Reshaping a minibinder against a Saccharibacteria SLT domain protein

The target is a transglycosylase SLT domain-containing protein from a Candidatus Saccharibacteria bacterium: MIAMPLDMPVDVPVAQCIEIAANEFKVPEEILWAIRIVEGGRRGLVKKNKDGSIDVGVMQINSVHFKEFSGKYSVKPSWLVWNNCISVRAGAYRLSKEMARAKTFWRGVGSYHSRTPSLNRRYVEKIKATLVQHGRSARSLAKYAEQRFEDTMKVSYQPTL

The starting binder has 63 residues: MFTDKEAKKLIKKLKKKMSPKQRKKYDKNVKKFGFDPLVALIYAQDILGVDYDEKTLRKILKE

In silico complex, binder last:
């Protein structure tokens, strides 16, 4: 446990964070779980991208979003790297936002990765494959296909969970 | 683990090891993305192509 920030809010295990964040942001728990697996994210992970941006933490939050989280929600970039629940809630927030704007459920899911049609479709294929591999069917997600998602960032983004 | 103050000190030391091209890229992206000191320290090591452990960073901090 070498590089954790000393001012980081109290944290809990990833599975608990996913359940809570899914309920909080009204996004499918199964999708958040699958995103984590497809992204290969973990506490403390920093991956560099070719354009100089970085993807960080459990949900691989891209650094293009850092100023929004720090400016609007007082969330430090280092917390997105090291705090399970902050990373998962940030991912759930982003997923909620993309689902609210997308024409279809699966385009919303794919937009977590990219709005570019080919990249979006490939990401969705990975998500669906992950769900199948772990005994989770797209049928359990049918209830979301007709929902109108809203941008549901909670008033307090602080890790009070 | 490092405080924000310690991270800033380390960054100053690591930036001295950067080429002008590396330093320009570093400063641009730190400003563009709004890295806090700890993430900026991780990024400085990435720019230099080093992966120092905490023991080594503590030694650098004392220099």
């Amino acid at each position: 446990m070498i590089a954790m920030p000393l001012d980081m809010p109290v944290d809990v295990p990833v599975a608990q964070c996913i359940e809570i964040a899914a309920n909080e942001f009204k996004v499918p728990e199964e999708i958040l779980w699958a995103i984590r697996i497809v992204e290969g994210g973990r506490r403390g992970l920093v991956k560099k991208n070719k354009d100089g941006s970085i993807d960080v933490g459990v949900m691989q939050i891209n650094s293009v979003h850092f100023k929004e989280f720090s400016g609007k929600y007082s969330v430090k970039p280092s917390w997105l790297v090291w705090n399970n629940c902050i990373s998962v809630r940030a991912g759930a927030y982003r997923l909620s936002k993309e689902m609210a704007r997308a024409k279809t459920f699966w385009r919303g899911v794919g937009s977590y990765h990219s709005r570019t049609p080919s990249l979006n479709r490939r990401y969705v294929e990975k998500i669906k494959a992950t769900l199948v591999q772990h005994g989770r069917s797209a049928r359990s997600l049918a209830k979301y296909a007709e929902q109108r998602f809203e941008d549901t960032m909670k008033v307090s983004y602080q890790p009070t969970l | 683990m490092f405080t924000d103050k310690e991270a800033k000190k380390l960054i100053k030391k690591l930036k001295k090891k950067m080429s002008p091209k590396q330093r320009k890229k570093y400063d641009k992206n730190v400003k563009k993305f709004g890295f806090d000191p700890l993430v900026a320290l991780i990024y400085a090591q990435d720019i230099l192509g080093v992966d120092y452990d905490e023991k080594t960073l503590r030694k650098i901090l004392k220099e």

The binder presents its second and third helices and the loop between them. They face a largely nonpolar target surface that includes strand residues V46 and I54 and helical residues S63, F66, P77 and S78, with K48 and K67 nearby. All structures and outcomes here are model predictions, untested by experiment. Replacements always refer to the binder, and the starting sequence is our first lead.

We begin with N29S, F33L and E54Y. Binder F33 rests on target G52, S53, S63 and V64, N29 grazes target G52, and E54 has no stable contact. The combination greatly weakens the predicted interaction. No reliable placement emerges, perhaps because leucine covers that patch less well than a flat ring.

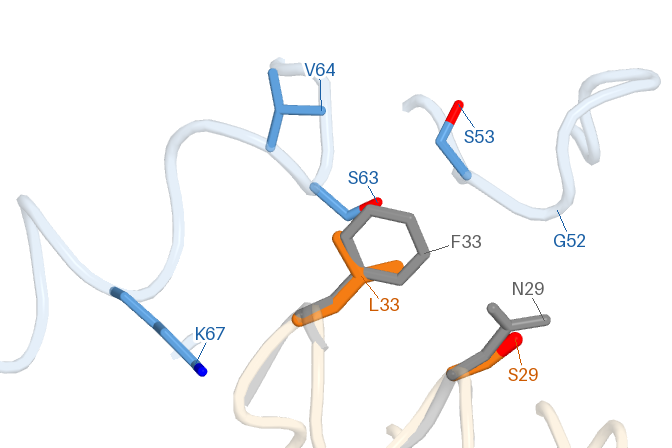
F33L and N29S overlaid on the starting pose near target G52, S53, S63 and V64, with old side chains gray, new ones orange and target residues blue. Throughout, dashed lines are the polar contacts of just the one model drawn; a bond that most other predictions lack is treated as absent in the text.

Next come K31I, D36R and Y43L. Binder K31 makes a backbone hydrogen bond with target K67, Y43 brushes target G52, and D36 lies against target P77 and S78, hydrogen bonding to the serine's backbone and side chain. The model flags a large affinity loss and cannot settle on a complex. Arginine is probably a poor substitute for a short hydrogen bond acceptor.

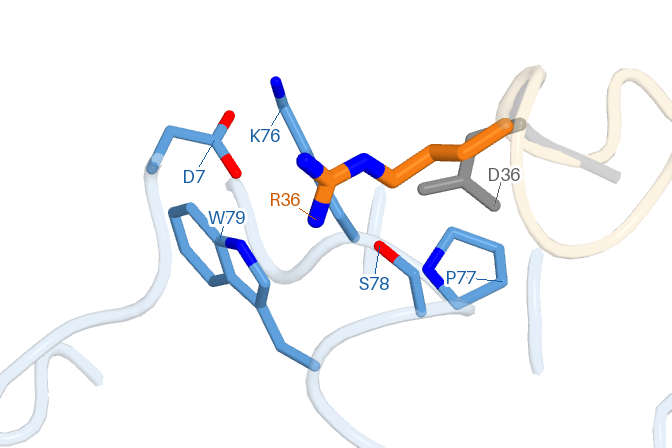
D36R overlaid on the starting pose beside target K76, P77 and S78.

F35V and V39M alter two nonpolar contacts: binder F35 on target I54, S63 and F66, and V39 on target P77 and S78. The predicted call is much worse, with no dependable binding mode. Shrinking one side chain while lengthening its neighbor may spoil a close fit.

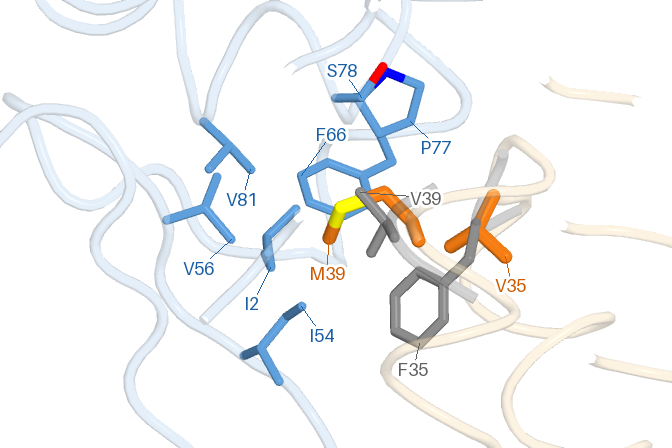
F35V and V39M near target I54, F66, P77 and S78.

F33G, L38P and Y43E remove the ring over target S63 and V64, the leucine on target P5 and S78, and the tyrosine near target G52. Predicted binding improves, and this becomes the current lead. Binder E43 forms a salt bridge with target K48, P38 keeps the S78 contact, and G33 only skims the surface, while binder K32 loses its backbone bond to target K67. The new charge pair may outweigh the lost packing, though it is not tested alone.

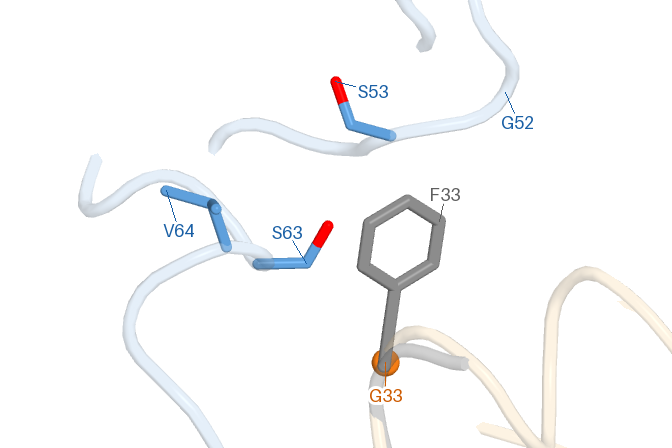
F33G opposite target G52, S53, S63 and V64.

P38D, V39A and E43Q change the two residues on target S78 and the new partner of target K48. The predicted interaction is far weaker, and the binder finds no convincing position. Losing both nonpolar surface and a charge pair could account for it.

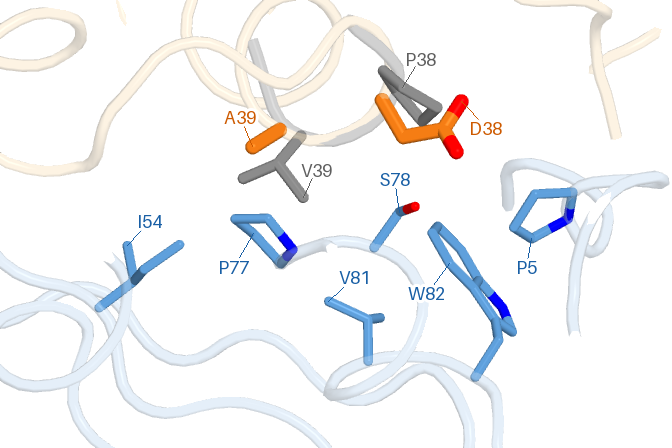
V39A and P38D overlaid on the lead's pose near target P5, P77, S78 and W82.

F2Y and E43T replace a ring that grazes target I2 and the glutamate paired with target K48. A steep affinity loss is predicted, without a credible complex. The salt bridge is the likelier cause, since binder F2 touches so little.

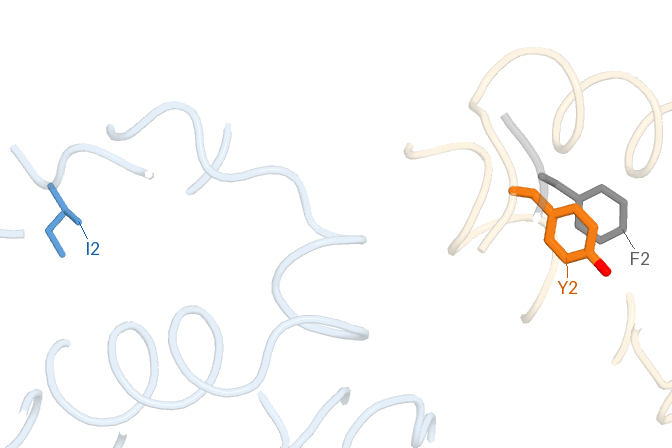
F2Y beside target I2.

In N29F, D36A and I42T, the old residues respectively skim target K48 and G52, hydrogen bond to target S78, and rest on target V46. The computed verdict is much worse, and the placement is uncertain. Alanine cannot make aspartate's side-chain bonds, and threonine offers valine less nonpolar surface.

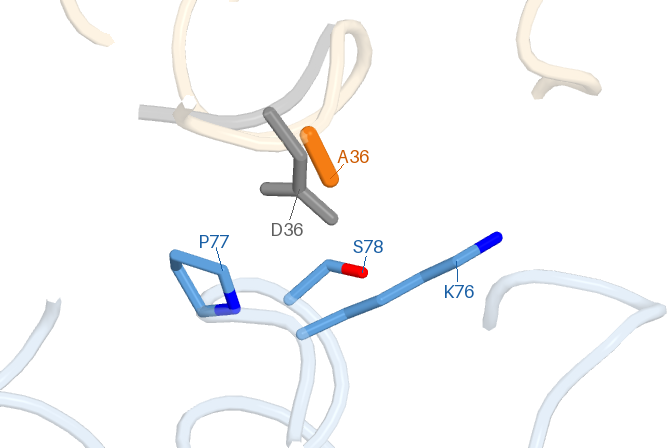
D36A overlaid on the lead's pose by target K76, P77 and S78.

G34K, P38D and D46L involve a loop glycine close to target K67 and P77, the proline on target S78, and an aspartate paired with target K48. Modelled binding deteriorates sharply, leaving no trustworthy arrangement. The loop may need glycine's flexibility, and a charge at 38 may be awkward.

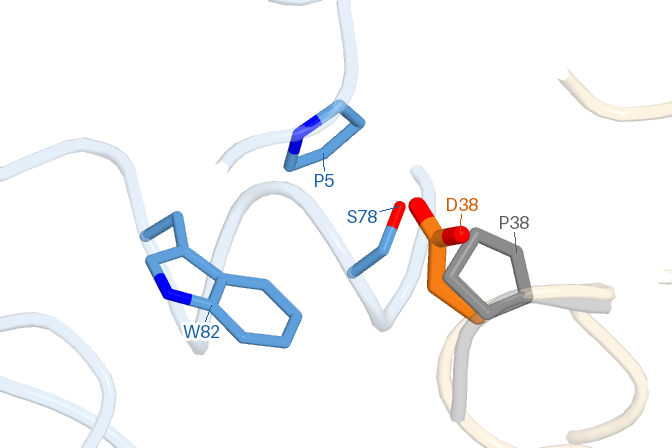
P38D overlaid on the lead's pose near target P5, S78 and W82.

F2W, N29H and D36E change two light contacts, with target I2 and with target K48 and G52, plus the aspartate on target S78. Together they severely weaken the predicted interaction, and no clear pose survives. Glutamate keeps the charge, but its extra carbon may misplace the carboxylate.

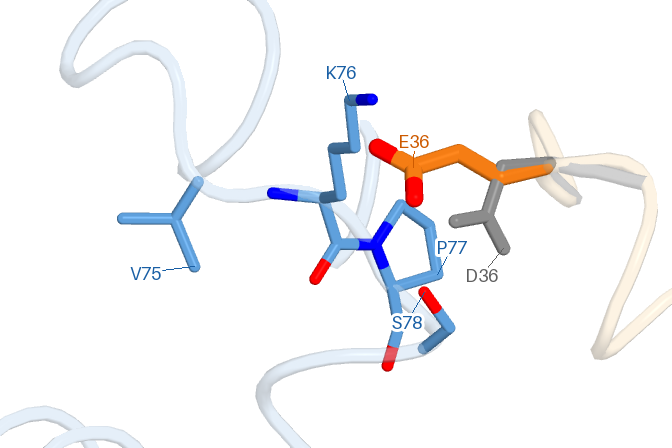
D36E overlaid on the lead's pose near target V75, K76, P77 and S78.

D36E and D46N make conservative changes to the partners of target S78 and K48. The model signals a large drop in affinity and places the binder unreliably. Side-chain length at 36 is again suspect, although the charge removed at 46 could contribute.

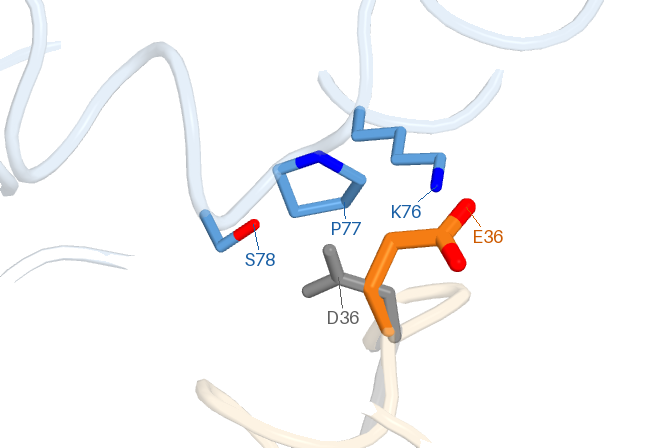
D36E overlaid on the lead's pose against target K76, P77 and S78.

K31E, F35H and I42Y replace the residues meeting target K67, the target I54 and F66 patch, and target V46. The prediction is far worse, with no settled complex. Histidine may be too polar for that patch, or tyrosine too large beside the valine.

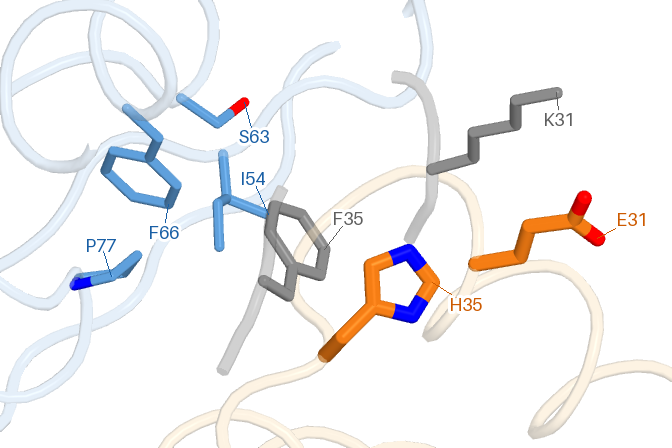
F35H and K31E, with target I54, S63, F66 and P77.

G33Y and P37A change a glycine that skims target S63, F66 and K67 and a proline with no lasting contact. Predicted binding improves, and both pass into the current lead. Binder Y33 covers target G52, S53, S63 and V64 and hydrogen bonds to the S53 backbone. Binder K32 regains its bond to target K67, while F35 slips off target S63. Refilling this patch with a ring plausibly helps, though A37 may also affect the start of the third helix.

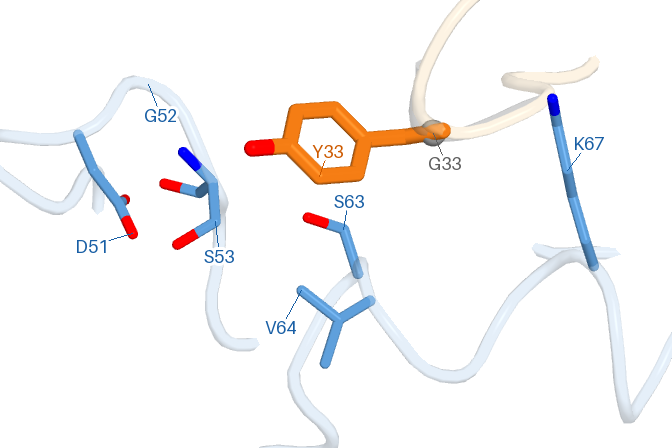
G33Y among target G52, S53, S63, V64 and K67.

V39N and D46W replace the valine on target P77 and S78 and an aspartate paired with target K48. They greatly weaken the computed interaction, and no firm placement remains. A polar amide is probably ill suited to the proline ring.

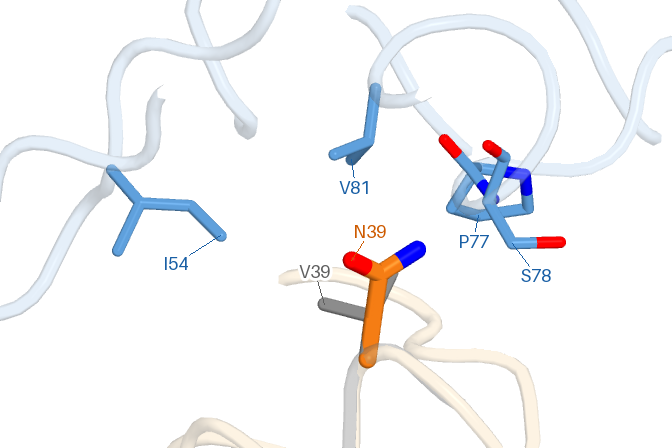
V39N overlaid on the lead's pose near target I54, P77, S78 and V81.

G34I, V39A and E43T act on the glycine near target K67 and P77, that same valine, and the glutamate on target K48. The forecast is a heavy affinity loss, with the pose unresolved. A stiffer loop, thinner packing and the missing salt bridge are all candidates.

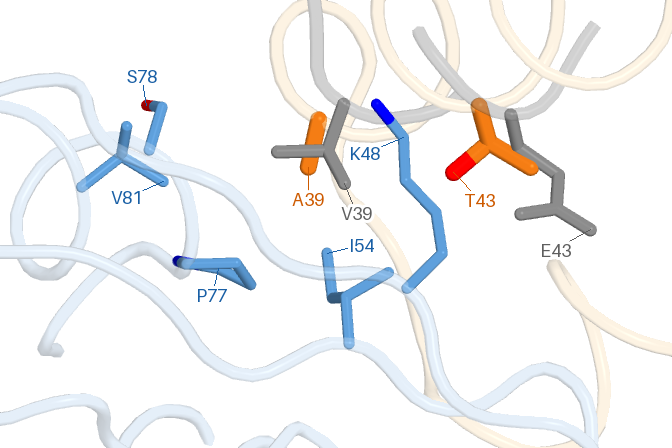
V39A and E43T near target K48, I54, P77 and S78.

D36L, I42W and D46T replace the partners of target S78, V46 and K48. The predicted call is much worse, with no reliable complex. Leucine cannot accept the serine's hydrogen bonds, and tryptophan may crowd the strand.

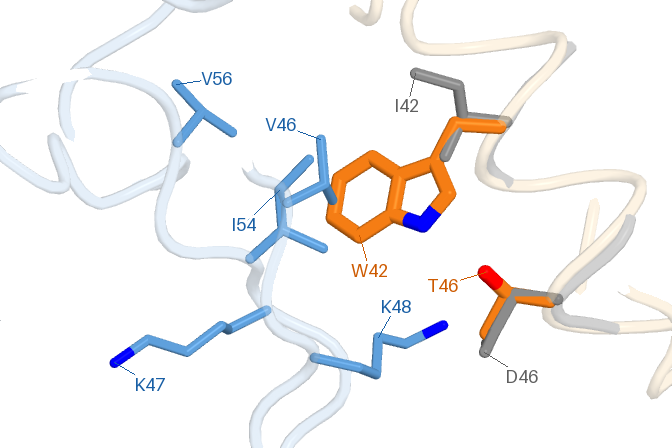
I42W and D46T overlaid on the lead's pose by target V46, K48 and I54.

N29S, D36P and I42V alter the light touch on target K48 and G52, the bonds to target S78, and the packing on target V46. Computed binding falls steeply, and the binder has no definite seat. Proline seems the most disruptive, removing the carboxylate and constraining the loop.

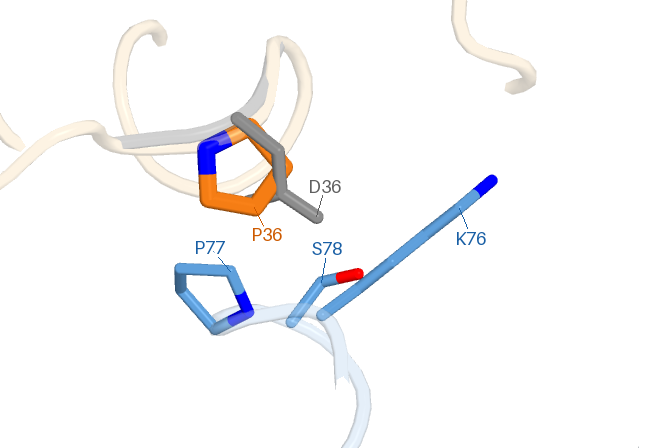
D36P overlaid on the lead's pose beside target K76, P77 and S78.

D4H, F35D and D36E change a faint contact with target K76, the ring on target I54 and F66, and the aspartate on target S78. The modelled interaction is far weaker and lacks a convincing pose. Burying a carboxylate in place of phenylalanine is likely costly.

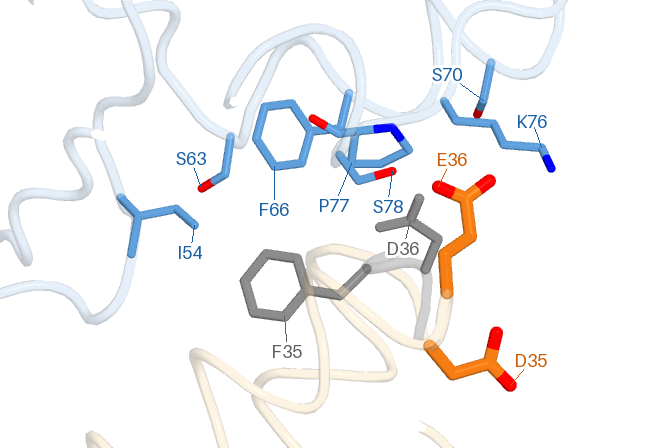
D36E and F35D overlaid on the lead's pose near target I54, F66, P77 and S78.

M1W, D36N and I42W replace a methionine with no steady contact in this lead and the partners of target S78 and V46. A large affinity loss is predicted, and the binder moves elsewhere. Its N36 bonds to the backbone of target L131 and G135, W42 lies on target P28, I31, F105 and W106, and W1 stays unengaged. These contacts apparently cannot replace the original site.

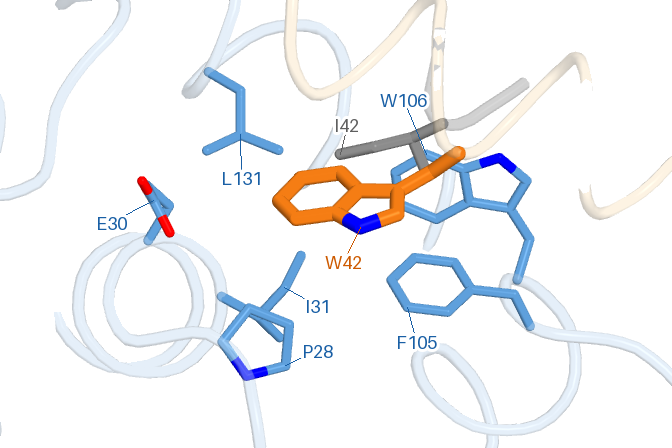
I42W, with the earlier binder superposed on the variant, near target P28, I31, F105 and W106.

K25E, E43Y and D46K change a lysine with no stable contact and both acids paired with target K48. The computed call is better, and all three are kept. Binder E25 takes over the salt bridge. Y43 lies on target K48 and I54 and bonds to the G52 backbone, while K46 packs on target V46 and K48 and bonds to the V46 backbone. Binder F35 regains target S63 and I42 reaches target A3, though Y33 loses G52 and its bond to S53. Moving the acid to 25 probably frees 43 and 46 for packing, whereas earlier replacements there supplied no substitute charge.

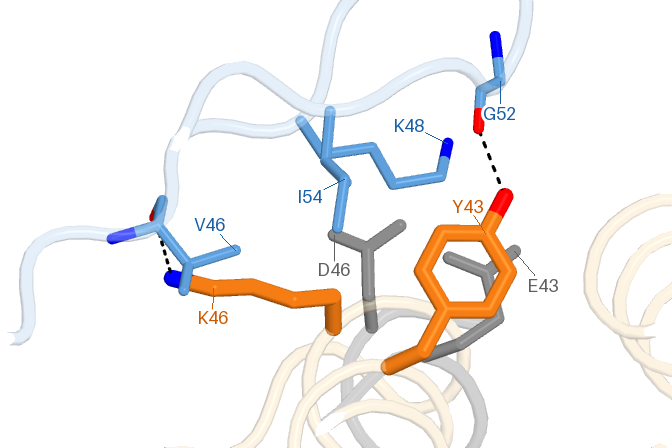
E43Y and D46K against target V46, K48, G52 and I54.

This design is the best overall, predicted to bind far better than the start and with a confidently modelled interface. Its net changes are K25E, F33Y, P37A, L38P and D46K: MFTDKEAKKLIKKLKKKMSPKQRKEYDKNVKKYGFDAPVALIYAQKILGVDYDEKTLRKILKE

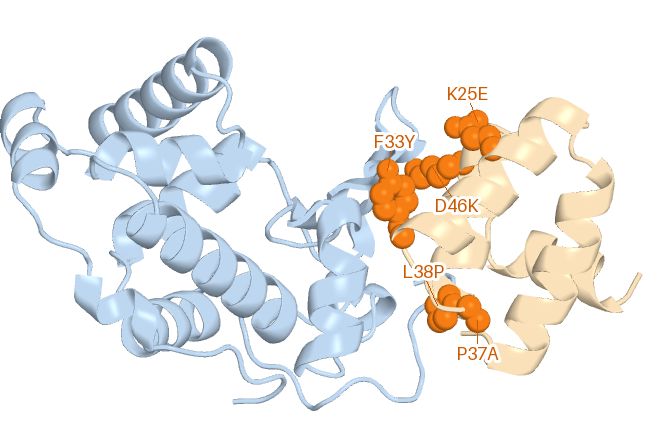
The final complex, target pale blue and binder pale orange, with side chains that differ from the start as orange spheres.

Every design changes several positions, so preferences at single residues remain inferences. The predictions favor a binder core of phenylalanine at 35 on target I54 and F66, aspartate at 36 bonded to target S78, valine at 39 on target P77, and isoleucine at 42 on target V46. Every design that alters one of these fares much worse, even with similar side chains. Around that core they favor an aromatic ring at 33 over target S63 and V64, glycine at 34, proline or another nonpolar residue at 38, and backbone bonds from 31 and 32 to target K67. Target K48 appears to want an acidic partner, best supplied here from 25, with tyrosine at 43 and lysine at 46 packing along the strand. They disfavor polar residues at 35 and 39, a charge at 38, bulky rings at 42, and removing an acid from target K48 without providing another.